Client: The target is the protein TonB from Sphingomonadaceae, possibly just one domain of it: MKSQHLKTLACLSLFGTWPAMAQNTSPFGEAIKDYGGATLLTPRWLSVADYPRKALEGEISGRVVVAFDINAKGRVENCEVKSSSGHKALDVVPCRSLERKARFASPTDDAGTPQTTGGVVSVDFWIPE

The starting minibinder is: MLEKFAKYQLKKEGYSEKEIKKMYKIIEEIAEKFKDETIKNPGISEDDLEEAIKEYYKEKYKNVDEEEAEIVAEGALFIVKYELGLD

A model of the two together, with the target as the first chain:
Amino acid sequence: MKSQHLKTLACLSLFGTWPAMAQNTSPFGEAIKDYGGATLLTPRWLSVADYPRKALEGEISGRVVVAFDINAKGRVENCEVKSSSGHKALDVVPCRSLERKARFASPTDDAGTPQTTGGVVSVDFWIPE
Amino acid sequence: MLEKFAKYQLKKEGYSEKEIKKMYKIIEEIAEKFKDETIKNPGISEDDLEEAIKEYYKEKYKNVDEEEAEIVAEGALFIVKYELGLD
């Protein structure tokens, strides 16, 4: 739950332990592995609006794994599908959205200079019953 | 399918069923408005459309949280893209 005001309407909190609610980086379900020390600044880089219409109409689901570089300016480059969902309509989405919307704070060296790094993300596209 | 999927996404954002009912009605109204605007301006980019929706929501509903506005804009954009056949 990101907005304390709205998201915690049920709220109370601390015992609810926002643990599962803090997983709202993607509306489709997502396992984030390692951003190479970079910090994701734009947790909403993938949203419901990114589910392809024809895939939704066809009730097509799947998991896509992508790997990418994060340059020193915090932008995604060289994103490639590492594991296909079996459906190209789903496969193109994570890289496209990462390149368009993802912004990172890149890790710094001892002198404070931003460094390049790499990331891997899995995205589950699924449709509730 | 469209309504069920959109409401499910609000549930994943942590909204209660009562909140979802209210929010979806607002999202649907905004989506209807912006379908018309998209038809009138077919060259608008998806990012610009989403930003326009977010700013419209924030102006119409004072004191809203930035993330709430983002969620509403995502939902409305989803409906617009779905109903107009945009990718």

All structures and binding effects here are computed rather than measured.

My first variant is Q9N+G14P+D65Q+Y82E. Binder Q9 touches target P27 and V48, G14 and D65 graze the target's N-terminus, and Y82 packs on target R53, L56 and E57. Is my colleague's guess of weaker binding borne out?

Consultant: Yes, predicted binding is far weaker, and no reliable pose emerges. Replacing a packed aromatic ring with an acid near target E57 could be costly, but these simultaneous swaps can't be separated.

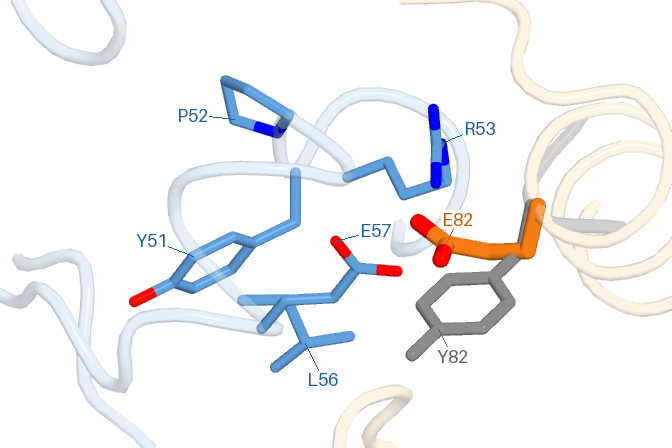
Y82E, laid onto the earlier pose near target R53, L56 and E57, with the old side chain gray, the new one orange and target residues blue. Only one of the repeated predictions is pictured each time, with dashes for its possible hydrogen bonds; a bond that most other predictions lack is treated as absent in the text.

Client: Is E13D+Y15F+E46Q+F78Y worth pursuing? Binder E13 forms salt bridges with target K7 and R44, E46 pairs with R100, Y15 has no steady contact, and F78 rests on V48, A49 and L56.

Consultant: No, it is predicted to bind far worse. The pose shifts, and although Y78 hydrogen-bonds to the backbone of target Y51, D13 keeps only R44 and Q46 loses R100. The lost charge pairs may outweigh the new bond.

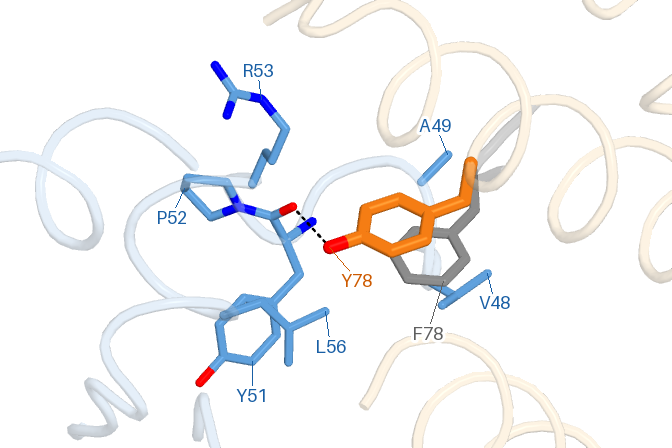
F78Y beside target V48, A49, Y51 and L56.

Client: Does F78A alone, removing that helix 4 ring from target V48, A49 and L56, strengthen binding?

Consultant: No, predicted binding stays about the same, so we keep the starting design. A78 still touches V48 and A49, while binder L2 takes up contact with L56, which may make the ring dispensable.

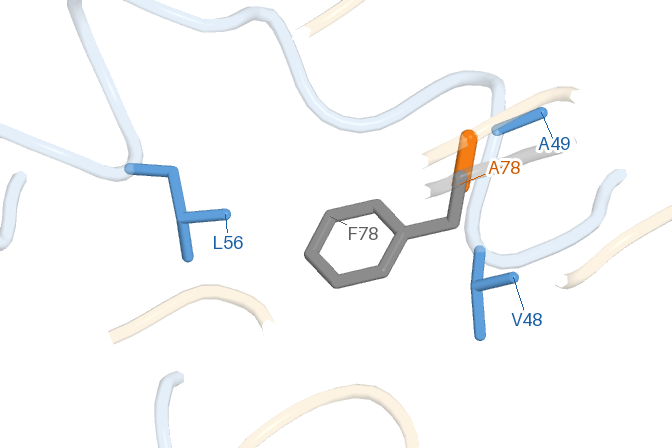
F78A facing target V48, A49 and L56.

Client: Explain briefly how F5L+Q9N+D47N+F78A changes binding. In helix 1, F5 packs on target V48, Y51, L56 and P128, and Q9 hydrogen-bonds to the P27 backbone. D47 pairs with target R100, and F78 sits as before.

Consultant: It boosts predicted binding and becomes the best design so far. L5 keeps V48, Y51 and P128, with binder L2 covering L56. N9 just packs on P27, N47 on R100, and A78 on V48 and A49. Smaller side chains may let the helices settle better, but no swap can claim the credit, and F78A alone was neutral.

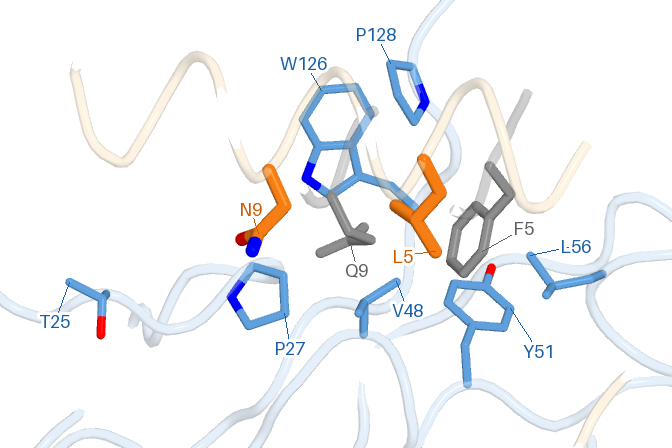
F5L and Q9N near target P27, V48, Y51 and P128.

Client: In that design, binder K12 hydrogen-bonds to the backbone of target S26. Following K12M, how does the binder compare?

Consultant: It is predicted to bind better, so K12M joins the best design so far. M12 only brushes target P19, but the pose shifts and binder I71 regains contact with R44. The benefit may lie in that repositioning, since methionine's own contact explains little.

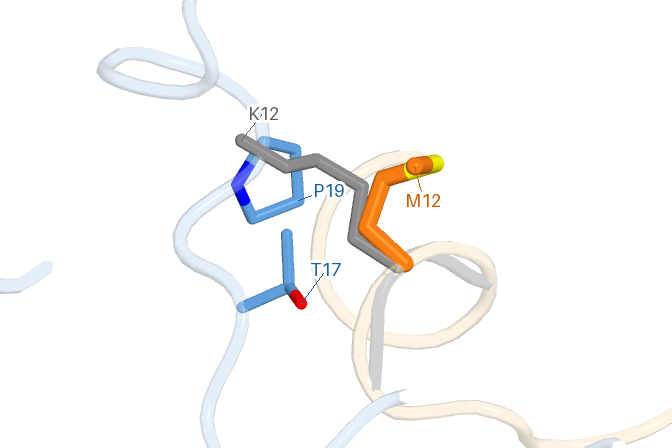
K12M near target T17 and P19, with the old binder laid onto the new pose.

Client: Binder T38, in helix 2, has no steady target contact. My colleague suspects T38V binds more poorly. Is that true?

Consultant: No, predicted binding is comparable, and we keep threonine. Valine is similar in size and makes no steady contact either, which probably explains the indifference.

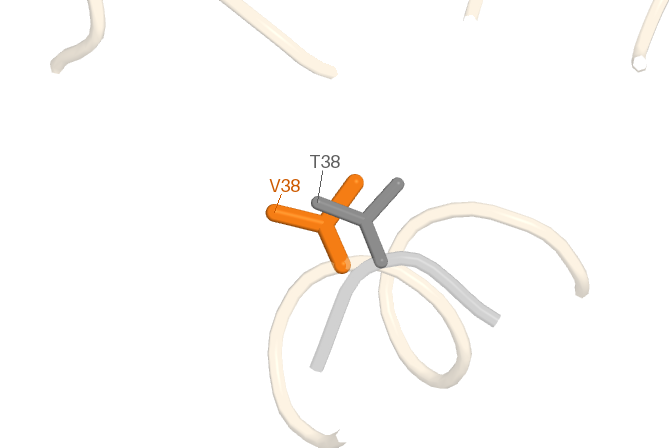
T38V, with no target residue close enough to be drawn.

Client: Is L2Q+L5Y+E74L+D87N worth pursuing? Binder L2 packs on target L56, and L5 on V48 and Y51. E74 pairs with R44, while D87 touches P52 and hydrogen-bonds to the R53 backbone.

Consultant: No, the prediction is far worse. The pose shifts, with Y5 reaching L56 and N87 adding a hydrogen bond to the Y51 backbone. However, Q2 hardly meets L56, and L74 lies against R44 without a salt bridge. Putting a polar group by leucine and a greasy one by arginine plausibly mismatches both sites.

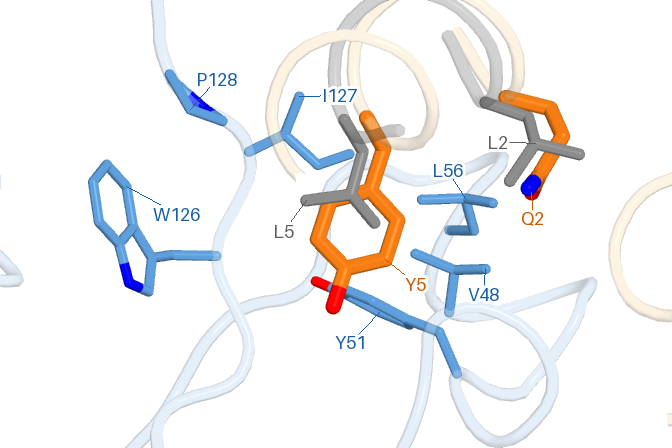
L5Y and L2Q near target V48, Y51 and L56.

Client: Binder E50, in helix 3, forms a salt bridge with target K101. Does E50F strengthen binding?

Consultant: No, predicted binding gets much weaker. F50 finds no steady partner, binder N47 leaves R100, and the acids around target R44 rearrange. The charge pair with K101 seems to anchor helix 3 in a way a neutral ring cannot.

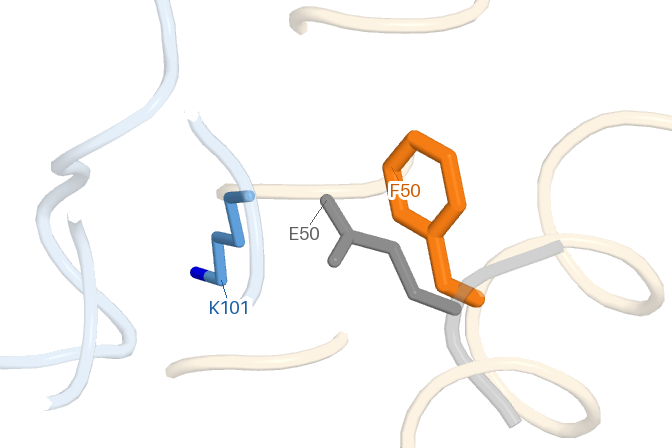
E50F beside target K101.

Client: What does N47W+L77F+K81L+Y82E do to binding? Binder N47 touches target R100, L77 packs on A49, K81 hydrogen-bonds to the A49 backbone, and Y82 lies on R53, L56 and E57.

Consultant: It severely erodes predicted binding, leaving no trustworthy pose to inspect. Leucine cannot donate lysine's side-chain hydrogen bond, and glutamate lacks tyrosine's ring, so helix 4 may lose its grip. The bulkier residues at 47 and 77 could also contribute.

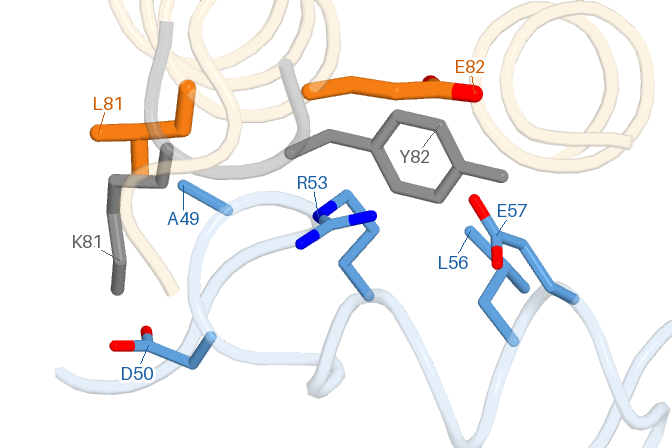
Y82E and K81L near target A49, R53, L56 and E57.

Client: Following Y8F+M12I+I71L+K81H, how does the binder compare with the best design so far? Binder Y8 rests on target P128, M12 grazes P19, I71 packs on R44, and K81 bonds to the A49 backbone.

Consultant: It is expected to bind far worse. F8 and L71 keep their partners and I12 packs on target W18 and P19, but H81 loses the hydrogen bond. The pose also shifts, taking binder N47 off R100. Histidine may be too short for lysine's job, though this variant doesn't isolate it.

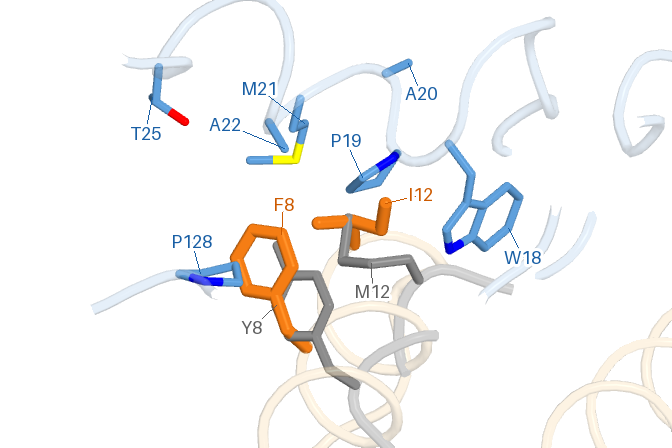
Y8F and M12I near target W18, P19 and P128.

Client: K81I changes only that lysine, which bonds to the backbone of target A49. Does it bind more poorly, as my colleague thinks?

Consultant: Yes, it is predicted to bind worse. I81 makes only glancing contact with A49. Lysine's long side chain can offer its amine to a backbone carbonyl, so losing that bond is the likely cost.

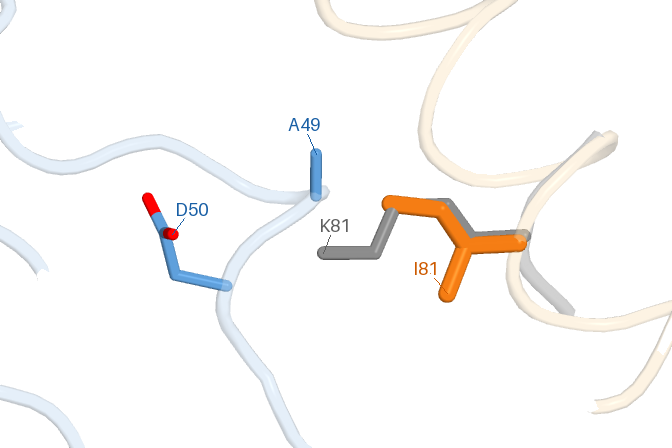
K81I beside target A49 and D50.

Client: Is A6I+M12K+N47D+A78L worth pursuing? Binder A6 and M12 lightly touch target V48 and P19 respectively, N47 packs on R100, and A78 on V48 and A49.

Consultant: No, predicted binding is worse. D47 restores the salt bridge to R100 and L78 keeps alanine's partners, but I6 and K12 have no steady contact. The pose shifts, separating binder E50 from K101, L2 from L56 and M1 from E59. Undoing the helpful K12M swap may be part of the cause.

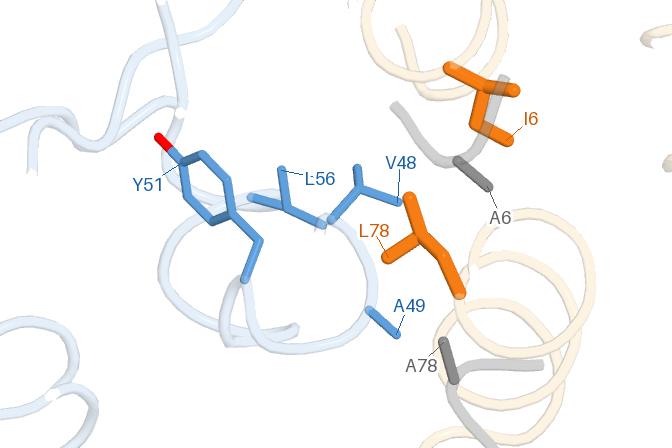
A78L and A6I near target V48, A49, Y51 and L56.

Client: Does Y8H+E50F+E67D+K81H strengthen binding? Binder Y8 packs on target P128, E50 pairs with K101, E67 with R44, and K81 bonds to the A49 backbone.

Consultant: No, computed binding is much weaker. H8 and D67 hold their contacts in a shifted pose, but F50 and H81 have no steady ones. E50F was very damaging alone and could account for much of this.

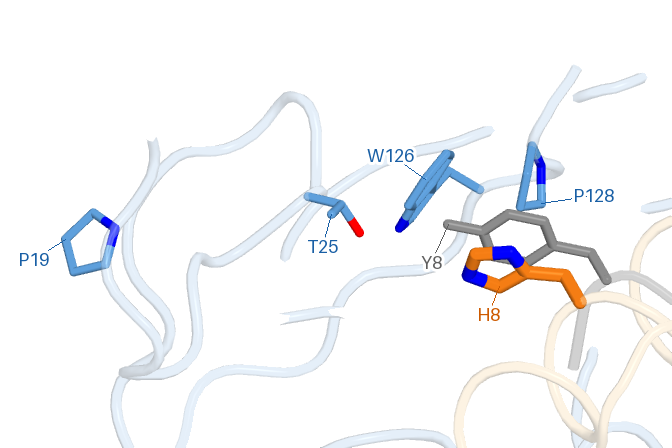
Y8H near target W126 and P128.

Client: Explain briefly the effect of E70R+A78K+K81R+D87H. Binder E70 lies against target R44, A78 against V48 and A49, K81 bonds to the A49 backbone, and D87 meets P52 and R53.

Consultant: Predicted binding falls sharply, with no dependable pose. Plausibly, R70 repels target R44 and K78 pushes a charge into a nonpolar patch, but without a pose that remains conjecture.

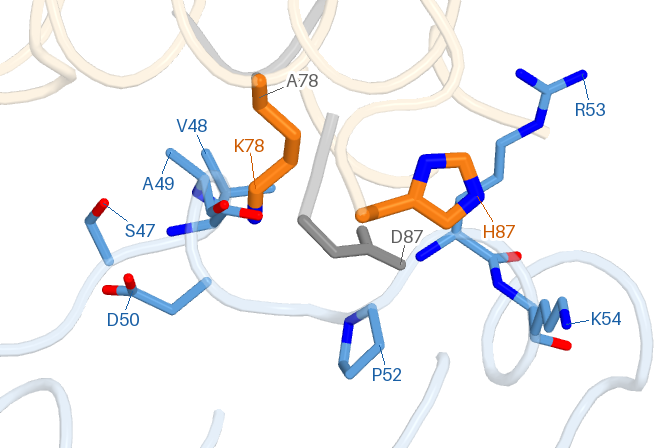
A78K and D87H, laid onto the earlier pose near target V48, A49, P52 and R53.

Client: Following M1I+K4M+L5I+E83R, how does the binder compare? Binder M1 touches target E59 and I127, K4 touches E129, L5 packs on V48 and Y51, and E83 skims R53.

Consultant: It is predicted to bind far worse. I1 trades I127 for L56, I5 picks up I127, M4 only skims the target's C-terminus, and R83 has no steady contact. Binder D87 also loses its bond to the R53 backbone. Added positive charge near R53 might matter, but these modest contact changes don't explain so large a drop.

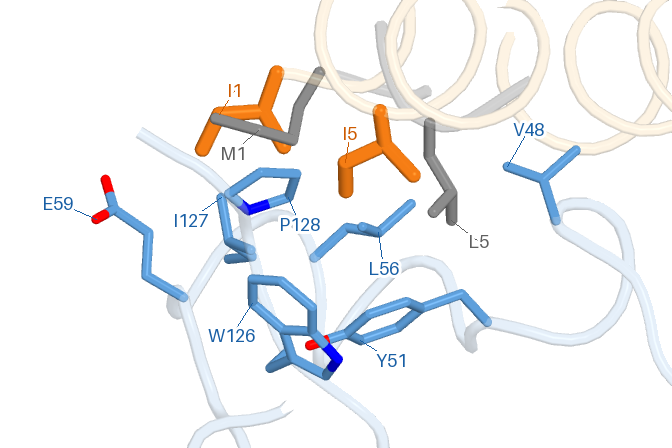
L5I and M1I near target V48, Y51, L56, E59 and I127.

Client: Binder Y82 packs on target R53, L56 and E57, and its backbone hydrogen-bonds to R53. Does Y82E alone weaken binding, as my colleague supposes?

Consultant: Yes, by a large margin in the prediction. The pose shifts and E82 has no steady contact. Glutamate probably cannot replace the ring's broad packing surface, and target E57 may repel it. This could also explain why both earlier variants carrying Y82E fared so badly.

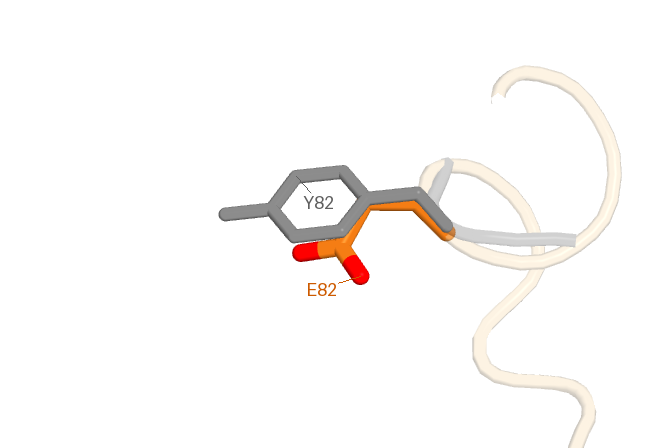
Y82E, with the old binder laid onto the new pose and no target residue close enough to be drawn.

Client: Which design is best overall?

Consultant: The one carrying F5L+Q9N+K12M+D47N+F78A, which is predicted to bind better than the start, with a confidently modelled interface: MLEKLAKYNLKMEGYSEKEIKKMYKIIEEIAEKFKDETIKNPGISENDLEEAIKEYYKEKYKNVDEEEAEIVAEGALAIVKYELGLD

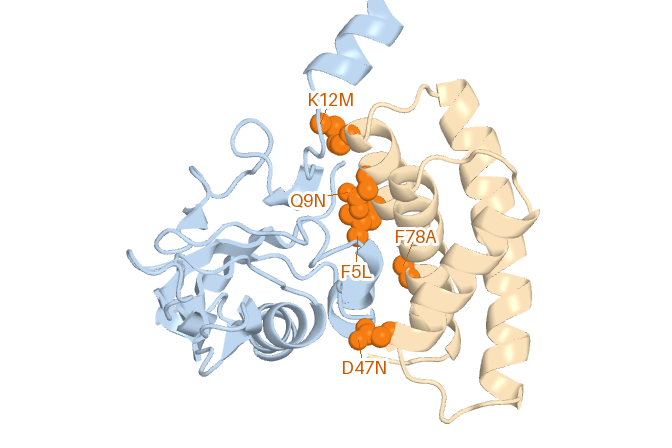
The whole final complex, with the target pale blue, the binder pale orange and side chains that differ from the start as orange spheres.

Client: What does this target want from a binder?

Consultant: The predictions favor an aromatic ring at binder position 82 against target R53, L56 and E57, an acid at 50 for K101, and a long hydrogen-bond donor at 81 for the A49 backbone. Single swaps support each of these, and also favor methionine over lysine at 12.

Less directly, they favor nonpolar side chains at binder positions 2, 5, 77 and 78 over target V48, A49, Y51 and L56, with alanine sufficient at 78. Binder Y8 covers target P128, while acids at 13, 67 and 74 pair with R44, and one at 46 with R100.

They argue against an acid at 82, hydrophobic replacements at 50 or 81 and, more tentatively, positive charge near target R44 or the nonpolar patch. Extra contacts elsewhere do not appear to make up for losing those anchors.